User: How can a small helical binder cover a long, greasy surface while also accommodating the charges along its edges? The target is a DUF6673 family protein from Fournierella sp.

Target sequence: MLDIHGVQIDFDITCPQDLRRYRSAGEKMKSAAQDICEPPDGTASDEAFDQYVAFIETQCRLATDFIDEAFGEGVCDQLLGPKTSLEKLLDLCDEIGRAVEQQGSQLEIKLTRYKPNRTTRRAKV

Starting 66-residue minibinder: DELERIIRRFARQIEELRKRFDSFSDDDDEEEVRALYAKIIILESLKLFYFARDRMDEEIERVIDI

Structure prediction before any mutation:
Amino acid sequence: MLDIHGVQIDFDITCPQDLRRYRSAGEKMKSAAQDICEPPDGTASDEAFDQYVAFIETQCRLATDFIDEAFGEGVCDQLLGPKTSLEKLLDLCDEIGRAVEQQGSQLEIKLTRYKPNRTTRRAKV
Amino acid sequence: DELERIIRRFARQIEELRKRFDSFSDDDDEEEVRALYAKIIILESLKLFYFARDRMDEEIERVIDI
Repeated sequence: MLDIHGVQIDFDITCPQDLRRYRSAGEKMKSAAQDICEPPDGTASDEAFDQYVAFIETQCRLATDFIDEAFGEGVCDQLLGPKTSLEKLLDLCDEIGRAVEQQGSQLEIKLTRYKPNRTTRRAKV
Repeated sequence: DELERIIRRFARQIEELRKRFDSFSDDDDEEEVRALYAKIIILESLKLFYFARDRMDEEIERVIDI
């Protein structure tokens, strides 16, 4: 479980289903990200402004799809609401990443308790 | 690895735009300067987003290796 501003996200770094879900979402986003064009110049015309906005909307959709697929449907809506913001999606991704790191650290502490001997510790580089 | 390439691509684009931004004079159209700045901000945000993604991948790989 991850805790983001009191919202519980059902993600377990040792859960095979969660890892597969994360990987699938990640590969979809990486594949789509390779097609990202440069941001258009939004000042040239009304059409150029519309293309600039559409570019931002596309990036926000890629981020939202990743987060919701990897960490649970409705996560972005629950934490950020219906308003789309690239800055808030960045912040949410960073917060989730920190929570995943904390989960990994807690797992590492548990594993140390289950290792009565340091047979896996390396004394050299 | 794919994420690192994406991040580097954004970094190169940002560098090019920052050079143009630094060459701005007081005579330049304010709307053009604001548009350039907006592009830089969006690219910086995207770069940071993919950096956060890369950090998540690294953490999961670290835990698997424990």

Advisor: It needs nonpolar side chains that fit the surface, and polar ones that find partners or stay in water. Here the binder's second helix makes most of the contacts, with the first helix alongside. All structures and outcomes discussed here are computed predictions, not laboratory measurements. Each candidate carries swaps in the binder and is compared with the parent sequence, the best design so far.

User: What happens with leucine 43 to phenylalanine plus aspartate 57 to asparagine?

Advisor: The candidate ranks far lower. In the parent, Leu43 rests against target Pro39 and Asp57 hydrogen-bonds to target Tyr22. Extra bulk or altered hydrogen bonding could be responsible, but no reliable binding arrangement emerges, and neither swap can be singled out.

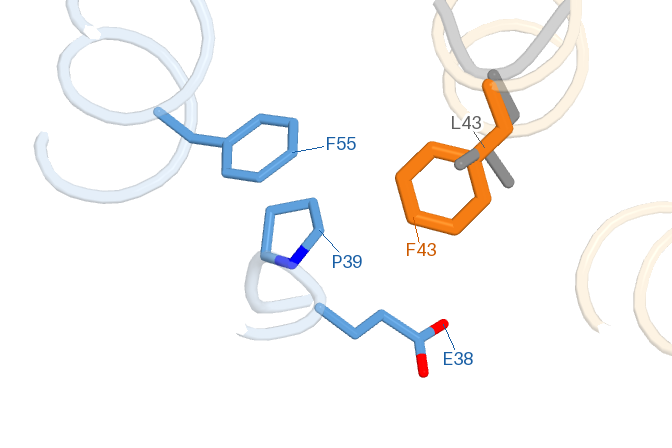
Leucine 43 to phenylalanine, with the old side chain gray, the new one orange, and target Glu38, Pro39 and Phe55 blue. Only one of the repeated predictions is pictured each time, with dashes for its possible hydrogen bonds; only those that persist from model to model count as bonds in the text.

User: And leucine 43 to phenylalanine with isoleucine 60 to arginine?

Advisor: This is a large predicted loss, with no dependable pose. Ile60 lies against target Ile13 and Tyr22, where burying a charge is probably costly, though the phenylalanine could also be to blame.

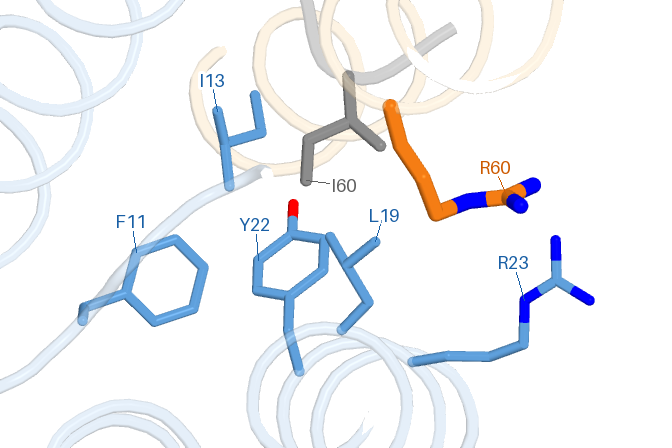
Isoleucine 60 to arginine beside target Ile13, Leu19, Tyr22 and Arg23.

User: What about serine 25 to lysine?

Advisor: It ranks about level, so the parent stays. Neither residue makes lasting contact with the target from this loop, which plausibly explains the indifference.

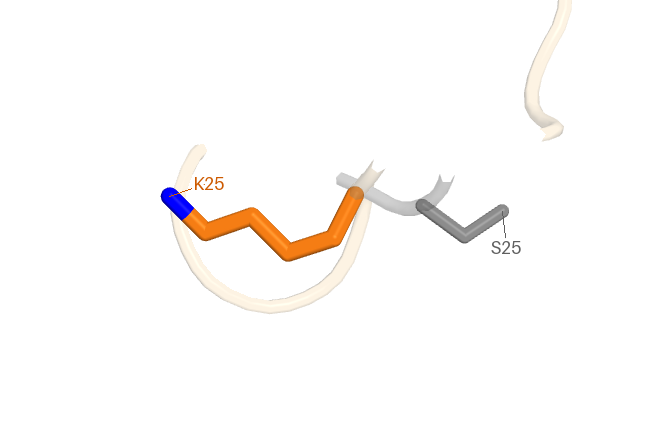
Serine 25 to lysine, with no target residue near enough to draw.

User: How do phenylalanine 49 to tyrosine and glutamate 59 to aspartate fare together?

Advisor: They score below the parent. Phe49 sits among target Met29, Ala63, Leu90 and Cys93, while Glu59 meets target Val100 and Glu101. A hydroxyl may suit that oily pocket poorly, and aspartate has less reach, but the candidate's placement is too uncertain to tell.

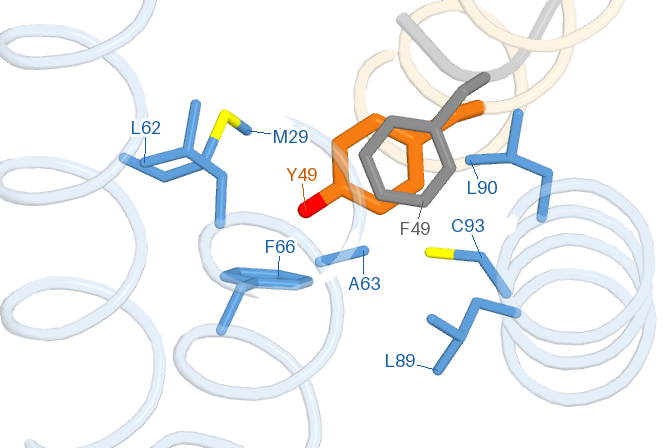
Phenylalanine 49 to tyrosine among target Met29, Ala63, Leu90 and Cys93.

User: What of phenylalanine 10 to tyrosine with alanine 52 to proline?

Advisor: The calculation strongly disfavors the pair and settles on no trustworthy pose. In the parent, Phe10 touches target Ile36, and Ala52 just grazes target Cys93 and Asp94. Proline lacks the backbone hydrogen a helix needs, making it a reasonable suspect, although its effect is not isolated.

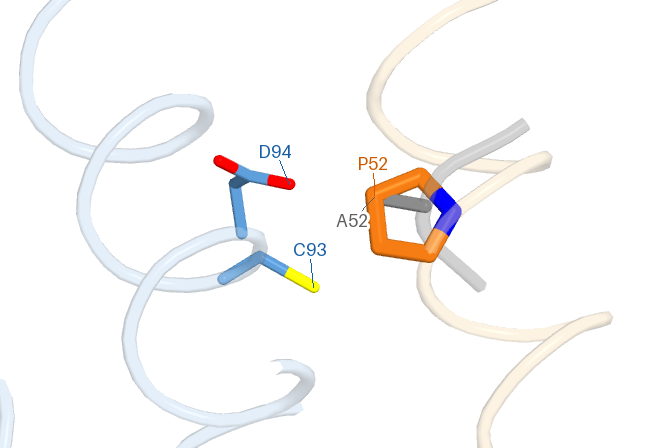
Alanine 52 to proline near target Cys93 and Asp94.

User: And isoleucine 42 to valine?

Advisor: There is essentially no predicted change, and the swap is not kept. Valine still contacts target Tyr52 and Ile56, and trades target Leu86 for Phe55. Either branched side chain appears to serve this patch.

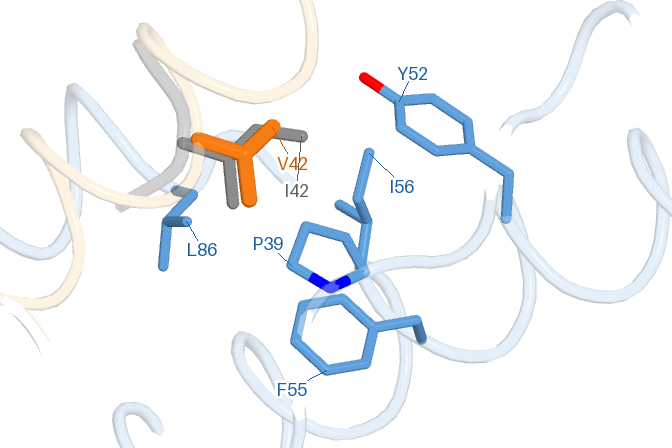
Isoleucine 42 to valine with target Tyr52, Phe55, Ile56 and Leu86.

User: What does phenylalanine 49 to isoleucine do?

Advisor: It brings a large predicted gain, and this candidate becomes the parent sequence. Ile49 keeps target Leu90 and adds Leu86, giving up Met29, Ala63 and Cys93. Elsewhere, binder Glu2 and Lys39 gain salt bridges to target Lys30 and Glu38 respectively, and binder Ile6 reaches target Ala33, though binder Ile66 leaves target Leu111. A compact nonpolar side chain may let the whole binder seat better than a ring does.

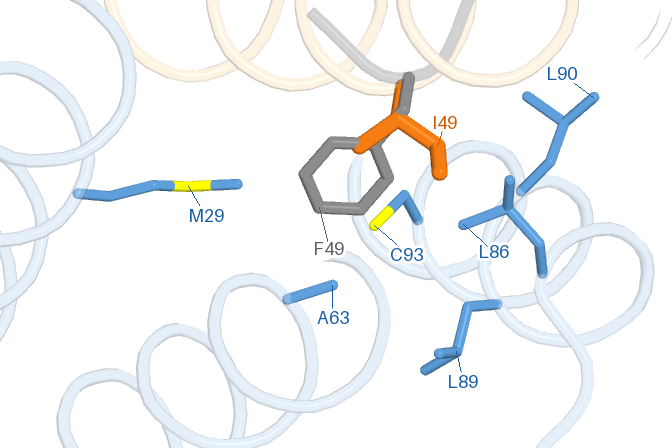
Phenylalanine 49 to isoleucine among target Met29, Ala63, Leu86, Leu90 and Cys93.

User: How about glutamate 59 to threonine?

Advisor: It ranks lower than the new parent. Threonine keeps the contacts with target Val100 and Glu101 and even hydrogen-bonds to the latter, so the local contacts do not explain the result. Packing lost elsewhere, including binder Ile49 against target Leu86, may contribute.

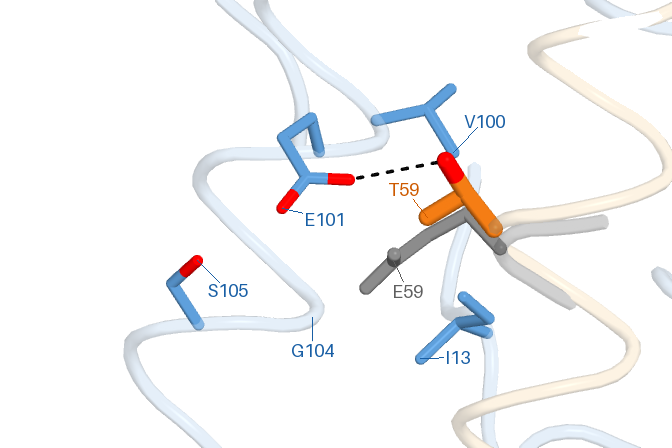
Glutamate 59 to threonine beside target Val100 and Glu101.

User: And lysine 39 to valine?

Advisor: This is predicted to impair binding severely. Lys39 runs along target Glu38, Pro39 and Asp41, forming salt bridges with both acids. Valine, short and uncharged, touches target Tyr52 instead. The acidic loop seems to need lysine's reach and charge.

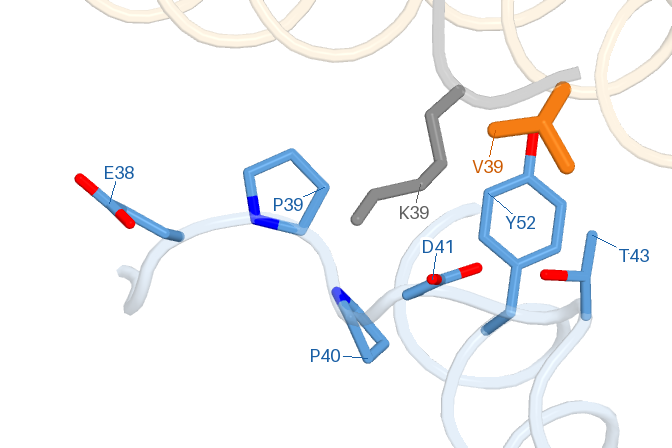
Lysine 39 to valine with target Glu38, Pro39, Asp41 and Tyr52.

User: What about serine 45 to aspartate with arginine 53 to glutamate?

Advisor: The pair ranks higher, and both swaps enter the parent sequence. Arg53 contacts target Gly26, Met29 and Phe66 but sits near the positive target Lys30. Glu53 keeps the Phe66 contact and makes a backbone hydrogen bond to target Tyr22. Asp45 touches target Leu86 as serine does, while approaching the like charge of target Glu87. Relief of the repulsion near Lys30 is a plausible reason, but neither swap is tested alone.

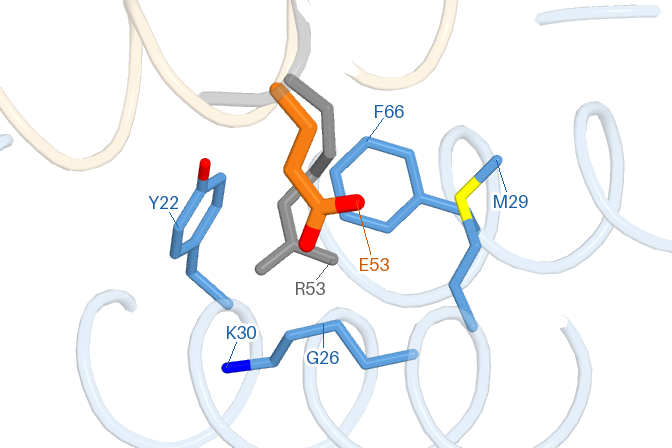
Arginine 53 to glutamate among target Tyr22, Gly26, Met29, Lys30 and Phe66.

User: What comes of leucine 3 to phenylalanine plus lysine 39 to valine?

Advisor: The candidate scores far below the updated parent and cannot be placed reliably. It alters Leu3, which leans on target Lys30, and removes the lysine that pairs with target Glu38. The earlier valine result suggests that swap could suffice.

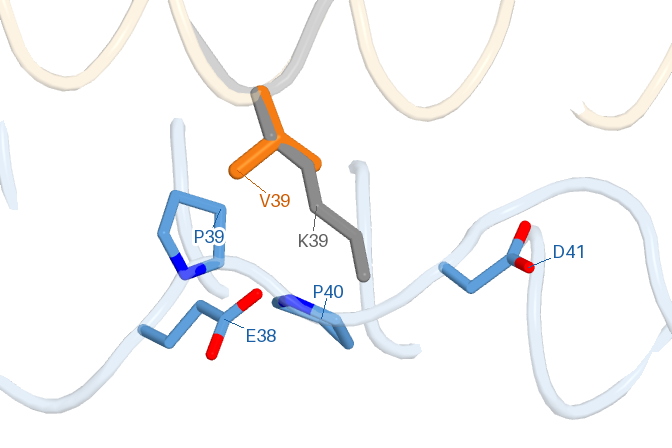
Lysine 39 to valine, overlaid on the parent's pose, beside target Glu38, Pro39 and Asp41.

User: And lysine 39 to valine alone in this parent?

Advisor: Again the predicted loss is large. Valine gives up the acidic loop for packing and a backbone hydrogen bond with target Tyr52, while binder Phe10 and Ile42 lose target Ile36 and Pro39 respectively. The loss therefore needs no swap at position 3.

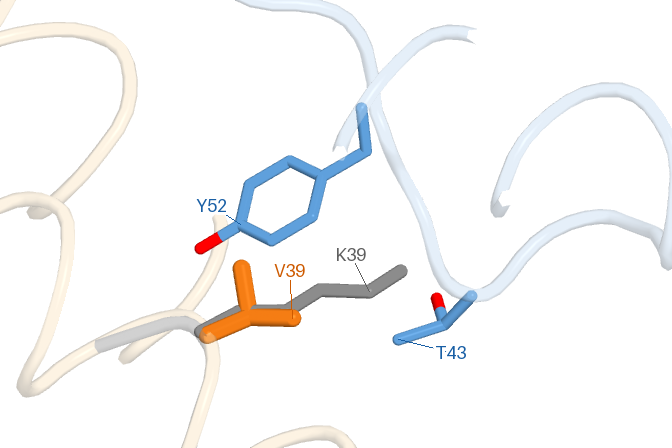
Lysine 39 to valine, with the parent overlaid on the candidate's pose, near target Thr43 and Tyr52.

User: How does methionine 56 to tyrosine with isoleucine 64 to methionine fare?

Advisor: It is heavily disfavored by the calculation, leaving the pose uncertain. Met56 nestles among target Tyr22, Phe66, Phe71 and Gly97, whereas Ile64 has no persistent target contact. A rigid ring may not fit where flexible methionine does, though the other swap cannot be cleared.

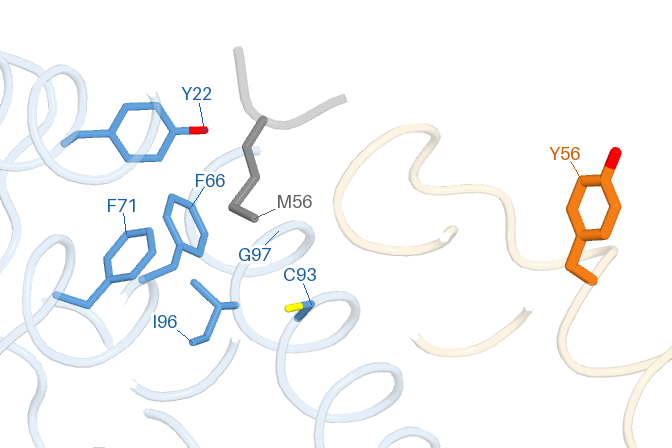
Methionine 56 to tyrosine, overlaid on the parent's pose, among target Tyr22, Phe66, Phe71 and Gly97.

User: What about arginine 20 to phenylalanine?

Advisor: It ranks far lower, with no convincing bound arrangement. The parent's Arg20 forms a salt bridge with target Glu38, which phenylalanine cannot do. This again suggests that positive charge matters beside that loop.

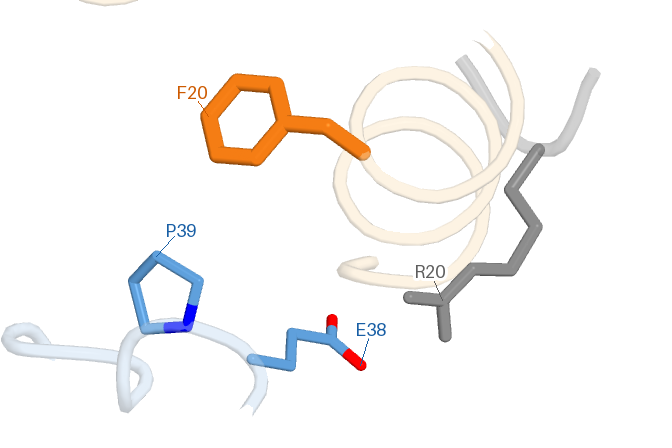
Arginine 20 to phenylalanine, overlaid on the parent's pose, near target Glu38 and Pro39.

User: And glutamate 2 to leucine with leucine 46 to phenylalanine?

Advisor: Together they give a large predicted loss. Leu2 still touches target Lys30 and Gln34 but lacks glutamate's hydrogen bond to the latter. Phe46 keeps target Gln59 and Leu86 and exchanges Phe55 for Ile56 and Cys60. Binder Lys39 loses its bridge to target Glu38, although binder Arg20 gains one to target Asp41. The ring may shift the helix, but the two effects cannot be separated.

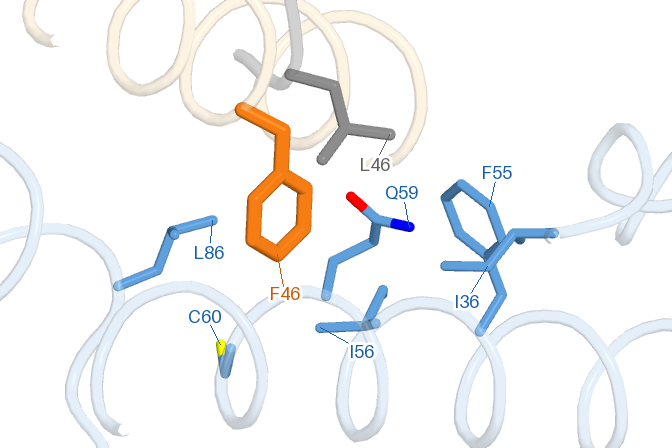
Leucine 46 to phenylalanine among target Phe55, Ile56, Gln59, Cys60 and Leu86.

User: What does isoleucine 60 to valine do?

Advisor: It scores on a par with the parent, which is retained. Valine holds target Ile13 and Leu19 but loses Tyr22. New contacts from binder Met56 to target Cys93 and Ile96 may compensate.

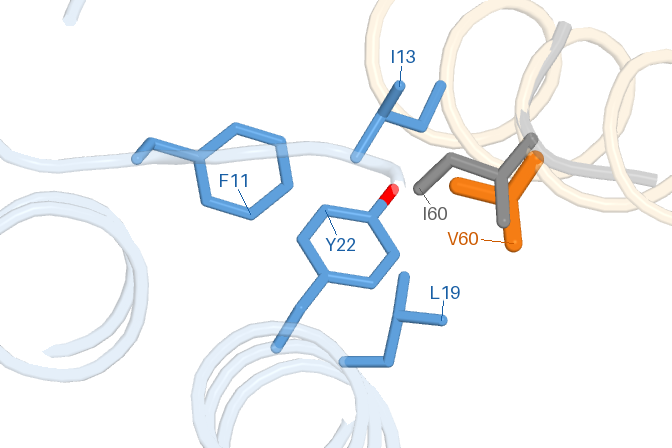
Isoleucine 60 to valine beside target Phe11, Ile13, Leu19 and Tyr22.

User: How about alanine 52 to isoleucine?

Advisor: The swap is predicted to impair binding. Isoleucine adds target Asp94 to alanine's contact with Cys93, yet binder Lys39 loses its bridge to target Glu38 and binder Phe10 leaves target Ile36. Bulk at this close approach may lever distant contacts apart.

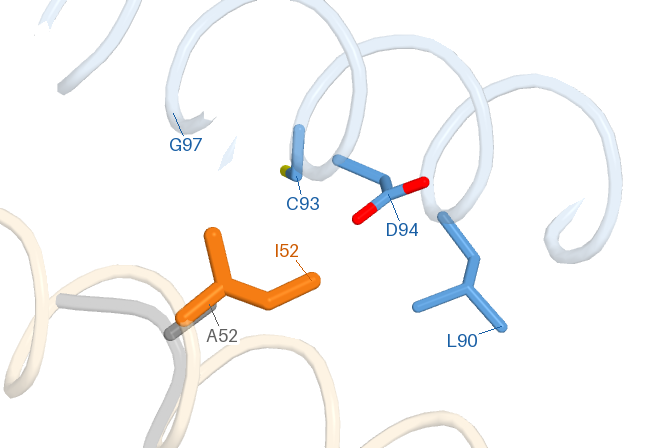
Alanine 52 to isoleucine near target Leu90, Cys93, Asp94 and Gly97.

User: And isoleucine 60 to methionine?

Advisor: The ranking is about unchanged, so the parent stands. Methionine keeps target Ile13, Leu19 and Tyr22 and also reaches Phe11, while binder Val63 loses target Gly104. This patch appears to accept nonpolar chains of several sizes.

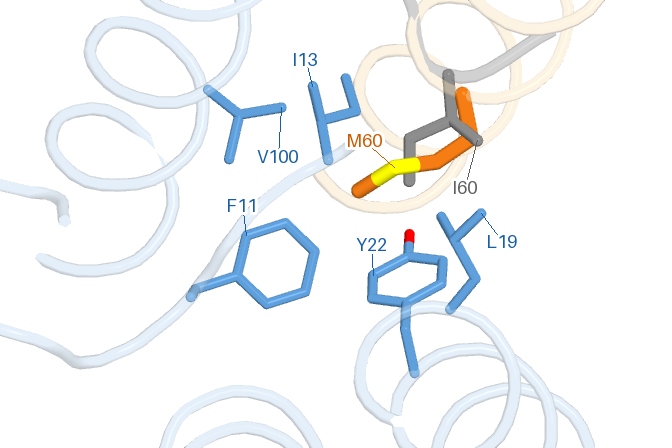
Isoleucine 60 to methionine among target Phe11, Ile13, Leu19 and Tyr22.

User: Which design ranks highest overall?

Advisor: The one carrying phenylalanine 49 to isoleucine, serine 45 to aspartate and arginine 53 to glutamate. It ranks far higher than the start, and its interface is predicted with confidence.

Final sequence: DELERIIRRFARQIEELRKRFDSFSDDDDEEEVRALYAKIIILEDLKLIYFAEDRMDEEIERVIDI

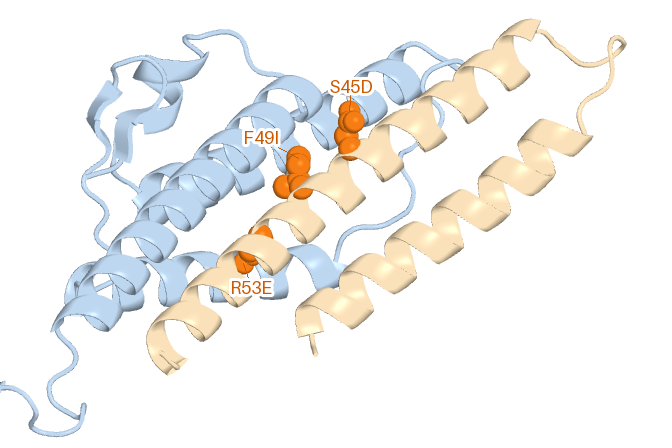
The final complex, with the target pale blue, the binder pale orange and the side chains that differ from the start as orange spheres.

User: What does this target want from a binder?

Advisor: The predictions favor a mostly aliphatic stripe along the binder's second helix. Ile42 and Leu46 cover the region around target Phe55, Ile49 meets target Leu90, Met56 fits among the target's aromatic rings, and Ile60 lies by target Ile13. The clearest preference is isoleucine over phenylalanine at binder position 49. Position 42 tolerates valine, position 60 tolerates valine or methionine, and position 52 does best as alanine among the residues tried.

Along the edges, they favor long, positive side chains at binder positions 20 and 39, facing target Glu38. They also favor binder Asp45 and Glu53 as a pair, and glutamate over threonine at 59.

They argue against valine at 39, phenylalanine at 20 and extra bulk at 52. Aromatic rings at 43, 46 and 56, proline at 52 and arginine at 60 also look risky, though that evidence comes only from paired swaps. Throughout, an added local contact appears to count for less than keeping the whole binder seated.